Designing a minibinder against a DUF6673 domain-containing protein

A glutamate stands out in this site on a DUF6673 domain-containing protein, reaching from a target helix to hydrogen-bond with the backbone of an 89-residue helical minibinder. Beyond it lie nonpolar patches, basic side chains and a loop.

Target sequence: MKINGIEFEFDAYDLEDVEKAQKEMNKVVAALKNPPRNFNRIEGIKYTVKIVGDCLDNIFGKGSAEKVFKGKTNMKLALKSFEEIAIGMQEQDAEFNKEIETTREKYSPNRAERRNNRYNKKNKK

Starting binder: SSDLDLVNLLLVQVIAIIMELDFFYKKDKKKRKEKDKEAKKEIKKRTGGNLEILKEMLEYAKEISKVSKVGKKAYKILKELIKEVEEEQ

This is the structural model for those sequences.
Amino acid sequence: MKINGIEFEFDAYDLEDVEKAQKEMNKVVAALKNPPRNFNRIEGIKYTVKIVGDCLDNIFGKGSAEKVFKGKTNMKLALKSFEEIAIGMQEQDAEFNKEIETTREKYSPNRAERRNNRYNKKNKK
Amino acid sequence: SSDLDLVNLLLVQVIAIIMELDFFYKKDKKKRKEKDKEAKKEIKKRTGGNLEILKEMLEYAKEISKVSKVGKKAYKILKELIKEVEEEQ
Repeated sequence: MKINGIEFEFDAYDLEDVEKAQKEMNKVVAALKNPPRNFNRIEGIKYTVKIVGDCLDNIFGKGSAEKVFKGKTNMKLALKSFEEIAIGMQEQDAEFNKEIETTREKYSPNRAERRNNRYNKKNKK
Repeated sequence: SSDLDLVNLLLVQVIAIIMELDFFYKKDKKKRKEKDKEAKKEIKKRTGGNLEILKEMLEYAKEISKVSKVGKKAYKILKELIKEVEEEQ
């Protein structure tokens, strides 16, 4: 997975990796939706960069935020970097589901496999 | 300036709401349309439907949209809200 040009290892088949990534990304969204009140622009930039930076370090290991941010405290870079994490996770989720669908096609009628969304709905409930 | 600080704070919240919808909501297409409507309503609520705040947020969203798909969606949603609020007046 590539974040601001930095390549990181992520195993979409590892439950611990997937659960940690989902937990950390949910924490970022919650924190950005409910920021501290009455902070100024400088505090807002620092807050956003810190929240995303902690997410990077918790998912990819200590020092990851420093590599991605290249020593800058930049809110636009932080938001873009978080978006790239989210897109990368979506792409791996789609690749994982494609591999499951291919396996089921081997043992199931082909027309039934196009209804893979039913299994995903059951799992989300 | 407190106005610039408020606009920046609200834009980050708008971006987070859109990220939550786009990246963490995986319902079917029919319910997706209702969630989009709910997200726009939430954004209108947080901004108080204030045209000056919305227009200032739009300018910051324009800059983020140059590097971010979520920034592009924020820009689009803010334009729609501005149009709707202007039509209500």

All structures and binding effects described here are computed, and none has been tested by experiment. Each variant is made from and compared with the template, the best design so far. Residues belong to the binder unless identified as the target's.

1. Problem: What does Val12Asp, in helix 1, do? Solution: Predicted binding is greatly reduced. Val12 rests against target Leu32 and Met75, whereas the aspartate variant cannot be placed reliably. Burying a charge among these nonpolar side chains is probably too costly. The starting design remains the template.

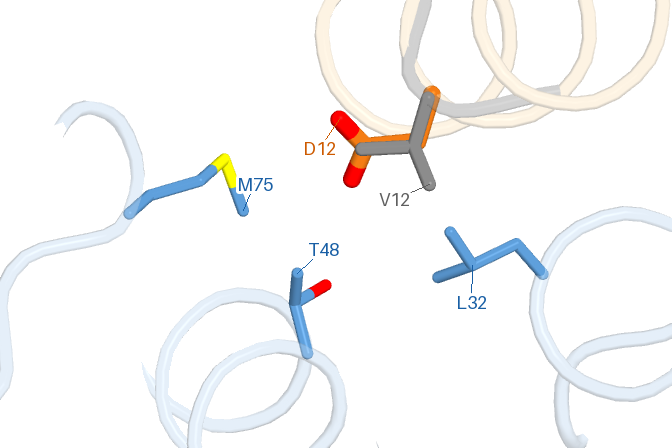
Val12Asp is shown with target Leu32, Thr48 and Met75, with the old side chain gray, the new one orange and target residues blue. Each close-up shows one of several predicted models, with close polar atoms joined by dashes; some don't hold up in repeat predictions, and the text doesn't count them.

2. Problem: How does Asn8Gln/Phe23Val/Arg46His, spanning helices 1 and 2, fare? Solution: Predicted binding is weaker, and the template stays. Originally, Asn8 touches target Met75, Phe23 covers target Ala86, Ile87 and Gln90, and Arg46 hydrogen-bonds to the backbone of target Lys33. Valine and histidine may be too short to do the same, but the variant has no dependable bound structure and no substitution can be singled out.

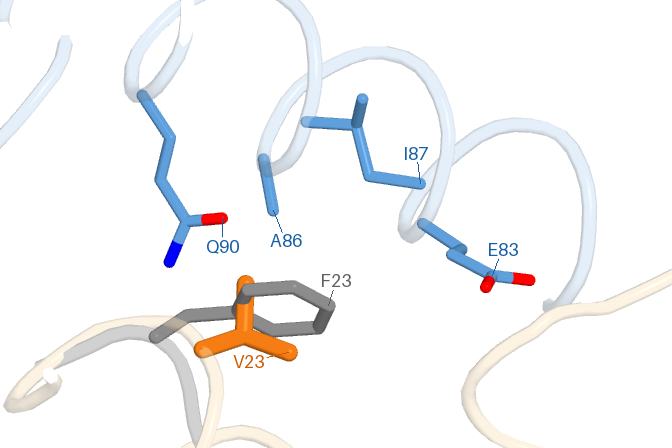
Phe23Val is shown with target Glu83, Ala86, Ile87 and Gln90.

3. Problem: What follows from Tyr60Glu, in helix 3? Solution: Predicted binding is greatly improved. Tyrosine only grazes target Arg41, while glutamate forms a salt bridge with it, and this pairing of opposite charges likely explains the gain. Asn8 also meets that arginine, although Leu9 loses target Phe39. This variant becomes the template.

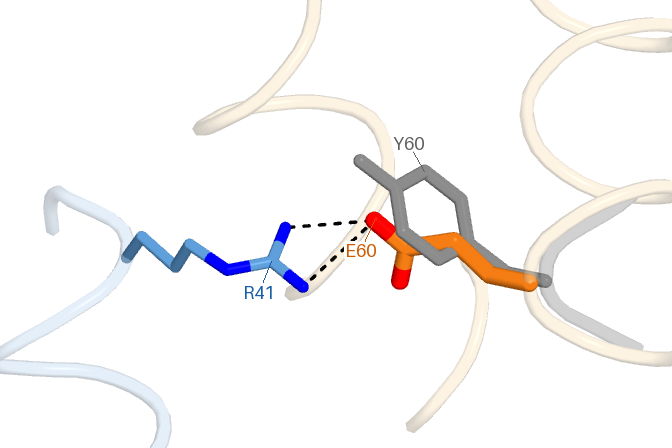
Tyr60Glu is shown with target Arg41.

4. Problem: What is the effect of Lys69Leu, at the start of helix 4? Solution: It is predicted to diminish binding and is not kept. Both residues hydrogen-bond to target Glu83 through their backbone. Elsewhere, Asn8 loses target Met75, but the contacts offer no clear explanation.

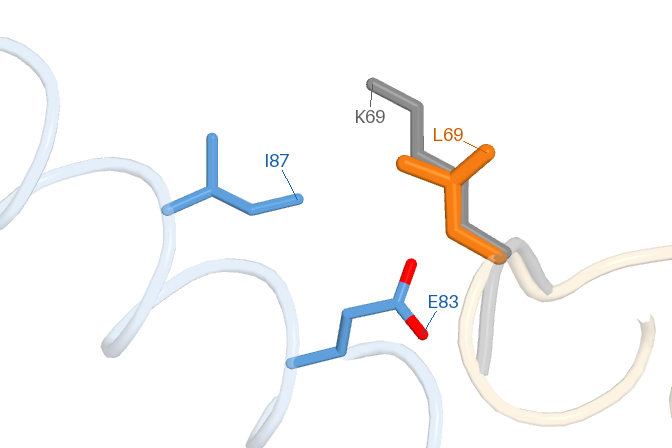
Lys69Leu is shown with target Glu83 and Ile87, the old binder overlaid on the new pose.

5. Problem: How does Ala16Gly, in helix 1, compare with the template? Solution: Predicted binding is reduced, so alanine stays. Its methyl group sits against target Leu32 and Lys33, which glycine hardly reaches. Asn8 and Val12 lose target Met75, and Asp5 loses its hydrogen bond to target Arg41. New contacts with target Phe39 and Phe82 apparently do not compensate in this template.

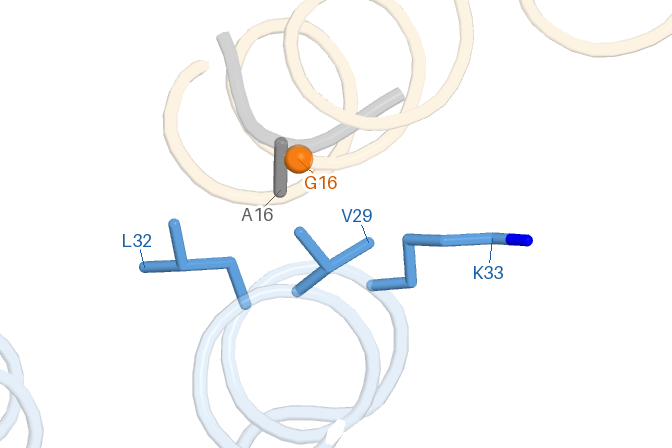
Ala16Gly is shown with target Val29, Leu32 and Lys33.

6. Problem: What happens with Asp5Glu/Glu20Lys/Glu60Val, in helices 1 and 3? Solution: Predicted binding is much weaker, and the variant is set aside. In the template, Asp5 hydrogen-bonds to the backbone of target Arg41, while Glu20 and Glu60 pair with target Lys33 and Arg41, respectively. No trustworthy arrangement emerges for the variant. Removing the acidic partners of both basic residues is a plausible cause, though the effects cannot be separated.

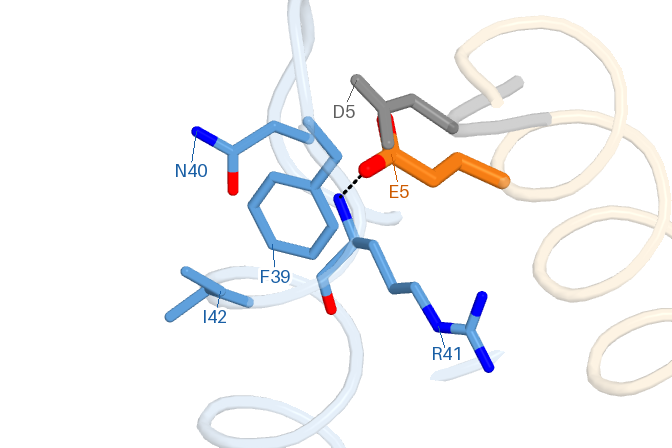
Asp5Glu is shown with target Phe39, Asn40, Arg41 and Ile42.

7. Problem: What does Leu9Tyr, in helix 1, do? Solution: The substitution is predicted to diminish binding. Leucine contacts Pro35 in the target loop, and tyrosine keeps that contact while touching and hydrogen-bonding to target Asn38. These added contacts do not explain the outcome. The template keeps leucine.

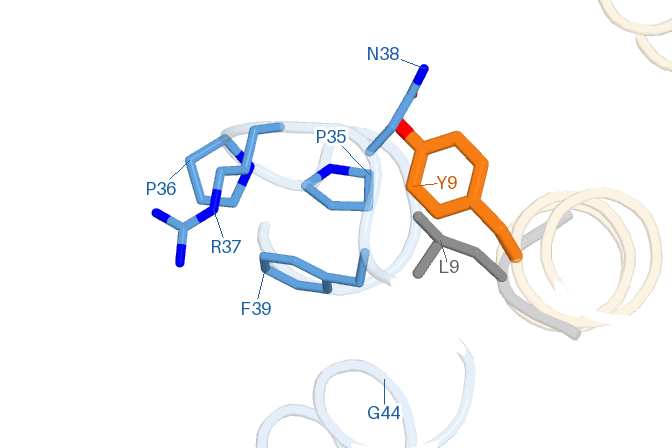
Leu9Tyr is shown with the target loop from Pro35 to Phe39.

8. Problem: How does Ile15Leu/Lys26Arg, in helix 1 and the following loop, fare? Solution: Predicted binding is sharply reduced, leaving the template in place. Arg26 retains lysine's contact with target Gln90 and adds a salt bridge to target Asp93. However, Leu15 only brushes target Leu79, where isoleucine packs, and Phe23 loses target Ile87. Altered packing may outweigh the new charge pair, but neither substitution is tested alone.

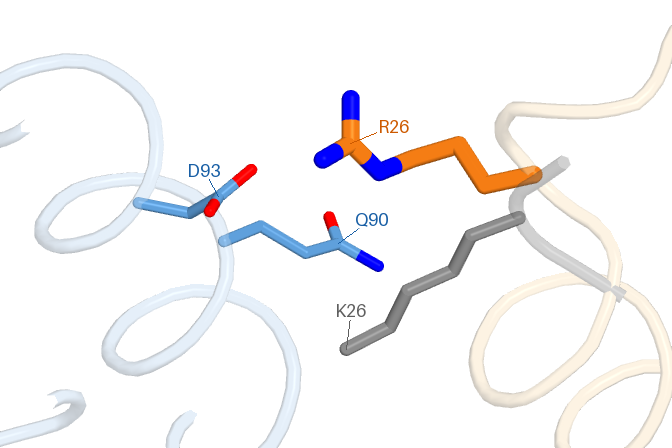
Lys26Arg is shown with target Gln90 and Asp93.

9. Problem: What comes of Leu9Tyr/Lys73Ala, in helices 1 and 4? Solution: Predicted binding is weaker, and the pair is dropped. Tyr9 extends leucine's contact with target Pro35 to target Arg37 and Phe39, while position 73 has no lasting contact in either form. Asn8 and Val12 lose target Met75, so gains along the loop may come at a cost elsewhere in this template.

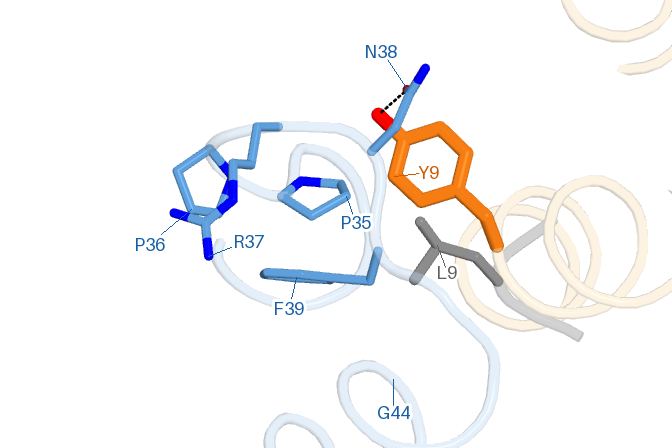
Leu9Tyr is shown with target Pro35 through Phe39 and Gly44.

10. Problem: What is the effect of Ala16Gly/Asp22Val/Lys69Leu, in helices 1 and 4? Solution: The combination is predicted to boost binding and becomes the template. Gly16 gives up alanine's packing, Val22 loses aspartate's faint contact with target Gln90, and Leu69 now leans on target Glu83. The binder shifts, losing contacts with target Met75 while bringing Asn8 against target Asn40 and Leu9 against target Asn38 and Phe39. This new seating may explain the gain. Ala16Gly and Lys69Leu each reduce predicted binding alone, but Asp22Val is not tested alone and cannot take sole credit.

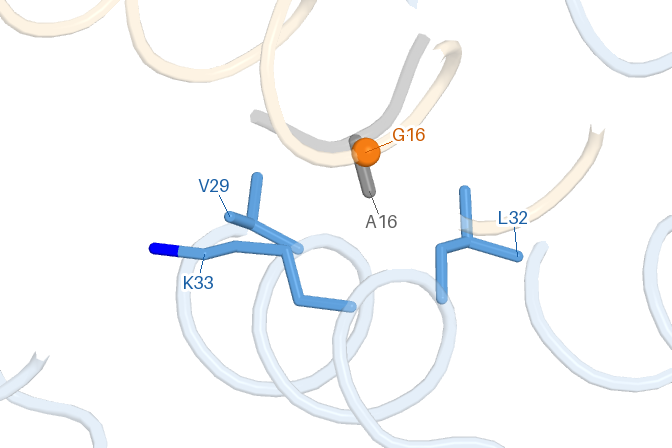
Ala16Gly is shown with target Val29, Leu32 and Lys33, the old binder overlaid on the new pose.

11. Problem: What follows from Ile15Asn/Gly16Val, at neighboring positions in helix 1? Solution: Predicted binding is far weaker, and neither is kept. Asn15 still touches target Leu79, and Val16 presses on target Val29, Leu32 and Lys33, which glycine only skims. The binder shifts again and loses its new loop contacts. A polar amide against leucine, extra bulk at position 16, or both could be responsible.

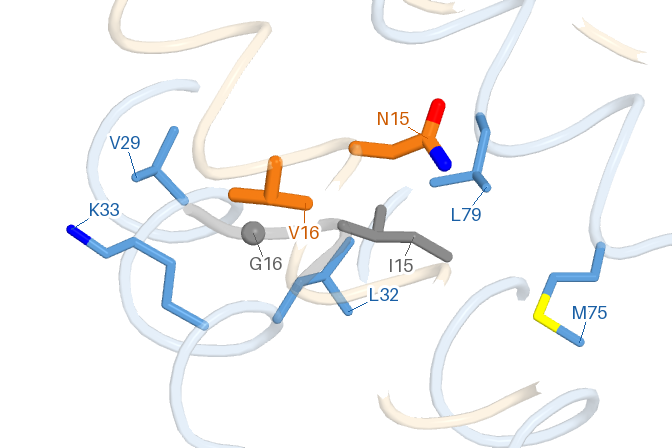
Ile15Asn/Gly16Val is shown with target Val29, Leu32, Lys33, Met75 and Leu79.

12. Problem: What does the reversion Leu69Lys, in helix 4, do? Solution: Predicted binding is essentially unchanged. Lysine preserves both the backbone hydrogen bond and the packing against target Glu83, suggesting that the gain in variant 10 does not require leucine. The template retains Leu69.

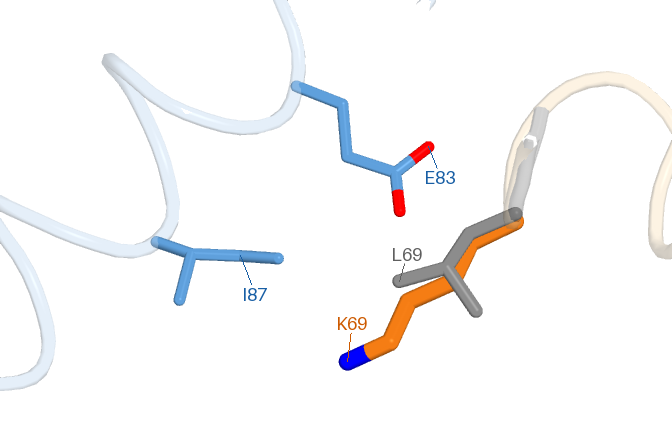
Leu69Lys is shown with target Glu83 and Ile87.

13. Problem: How does Phe23Tyr/Lys26Asp/Leu69Pro compare with the template? Solution: Predicted binding is reduced, and the template stands. Tyr23 adds a hydrogen bond to target Glu83, and loop position 26 has no steady partner before or after. Proline lacks the backbone NH that leucine offers target Glu83, and that bond disappears. This loss may contribute, although the other substitutions could share the cost.

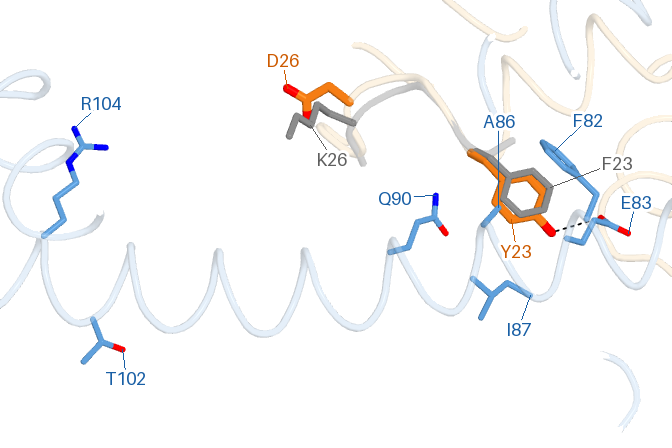
Phe23Tyr/Lys26Asp is shown with target residues including Phe82, Glu83, Ala86, Ile87 and Gln90.

14. Problem: What happens with Leu9Tyr/Ile15Leu, both in helix 1? Solution: Predicted binding is stronger, and both enter the template. Tyr9 keeps leucine's contacts with target Pro35, Asn38 and Phe39 and adds target Arg37, while Leu15 maintains packing against target Leu79. Both substitutions appear in earlier unfavorable variants, so the seating adopted in variant 10 may suit them better. Their separate contributions are unknown.

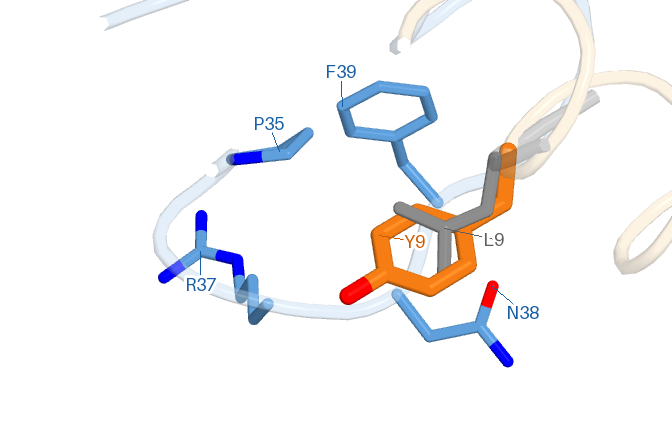
Leu9Tyr is shown with target Pro35, Arg37, Asn38 and Phe39.

15. Problem: What comes of restoring starting residues with Tyr9Leu/Val22Asp/Glu60Tyr? Solution: This is predicted to diminish binding greatly, so the template is retained. Leu9 no longer reaches target Arg37, and position 22 stays without a steady contact. Tyr60 lies against target Arg41 but cannot replace the salt bridge. Given variant 3, that lost charge pair probably accounts for part of the decline.

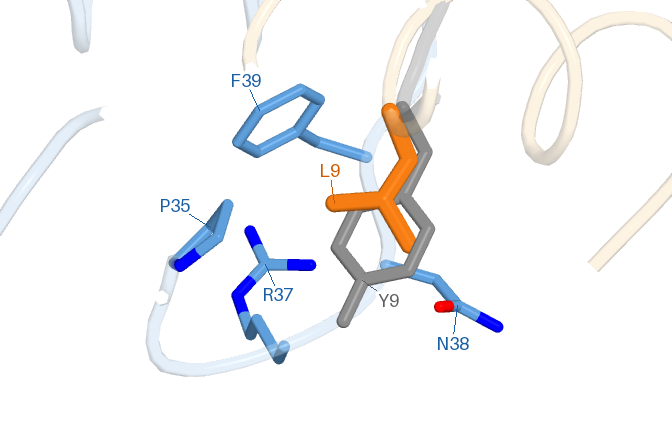
Tyr9Leu is shown with target Pro35, Arg37, Asn38 and Phe39.

16. Problem: How does Tyr9Phe/Val12Ile, in helix 1, fare? Solution: Predicted binding is about the same, and the template stays. Phe9 meets the same loop residues as tyrosine, suggesting that the hydroxyl is dispensable. Ile12 keeps valine's contact with target Leu32 while trading target Phe39 for Gly44, so a slightly larger nonpolar side chain appears to fit.

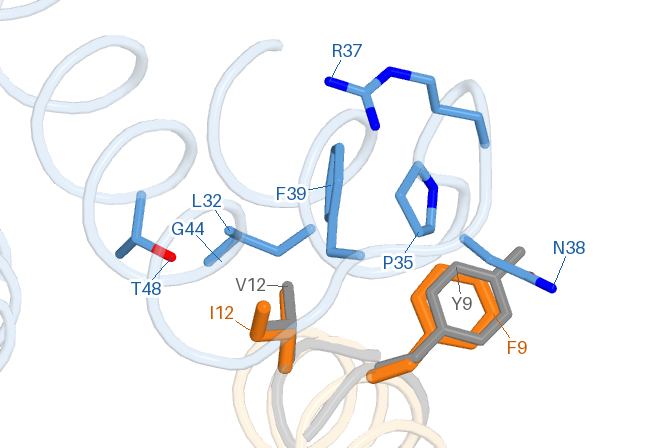
Tyr9Phe/Val12Ile is shown with target residues including Leu32, Pro35, Phe39 and Gly44.

17. Problem: What does Glu20Arg/Phe24Gly/Lys26Leu, in helix 1 and the following loop, do? Solution: Predicted binding is greatly reduced, and the variant is discarded. Arg20 forfeits the salt bridge to target Lys33, which now also has the like-charged Arg46 nearby. Gly24 loses the ring's contacts with target Met25, Asn26 and Val29. Together, these losses probably outweigh the new contact between Leu26 and target Gln90.

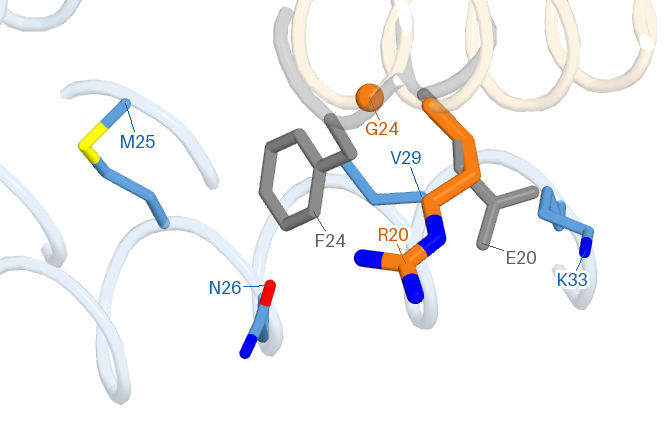
Glu20Arg/Phe24Gly is shown with target Met25, Asn26, Val29 and Lys33.

18. Problem: What is the effect of Phe23Tyr/Glu60Lys, in helices 1 and 3? Solution: Predicted binding is weaker, and neither is carried forward. Tyr23 keeps phenylalanine's contacts, reaches target Phe82 and hydrogen-bonds to target Glu83. Lys60 replaces the salt bridge with a positive charge beside target Arg41. Repulsion is a likely contributor, though the tyrosine's own effect is unresolved.

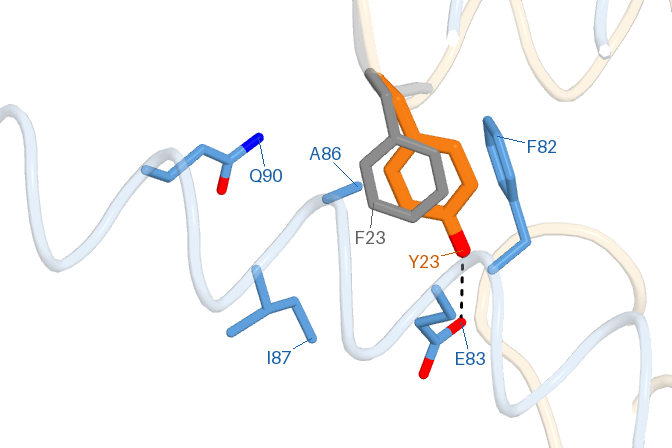
Phe23Tyr is shown with target Phe82, Glu83, Ala86, Ile87 and Gln90.

The best design overall is variant 14, which carries Leu9Tyr/Ile15Leu/Ala16Gly/Asp22Val/Tyr60Glu/Lys69Leu. Its interface is modeled with confidence, and its predicted binding is much stronger than that of the starting design.

Final binder: SSDLDLVNYLLVQVLGIIMELVFFYKKDKKKRKEKDKEAKKEIKKRTGGNLEILKEMLEEAKEISKVSLVGKKAYKILKELIKEVEEEQ

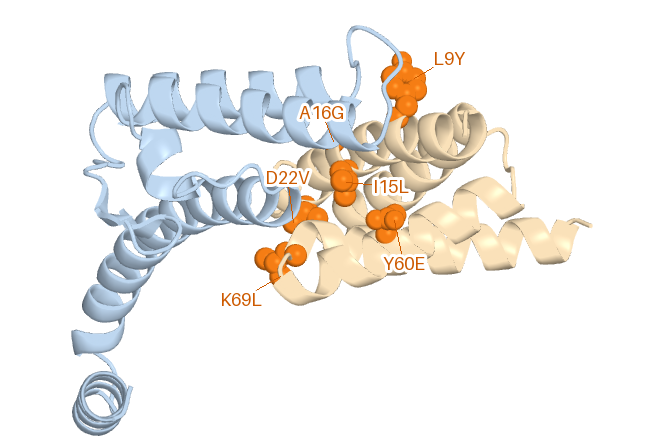
The final complex shows the target in pale blue and the binder in pale orange, with side chains that differ from the start as orange spheres.

The predictions favor acidic side chains opposite this target's basic ones. Glu60 facing target Arg41 has the clearest support, while the case for Glu20 facing target Lys33 rests on combined substitutions. At the start of helix 4, the backbone of positions 69 and 70 joins Ser68 in hydrogen-bonding to target Glu83. Lysine or leucine serves at position 69 once the binder has shifted.

Along helix 1 and just beyond it, the predictions favor nonpolar packing: valine or isoleucine at 12 against target Leu32, an aliphatic residue at 15 against target Leu79, and the retained rings of Phe23 and Phe24. An aromatic residue at 9 along the target loop and glycine at 16 are favored only alongside other substitutions, since each reduces predicted binding when tried alone.

The predictions argue most directly against aspartate at 12. Combined variants also caution against positive charges at 20 or 60, asparagine at 15 with valine at 16, proline at 69, and removal of the rings at 23 or 24.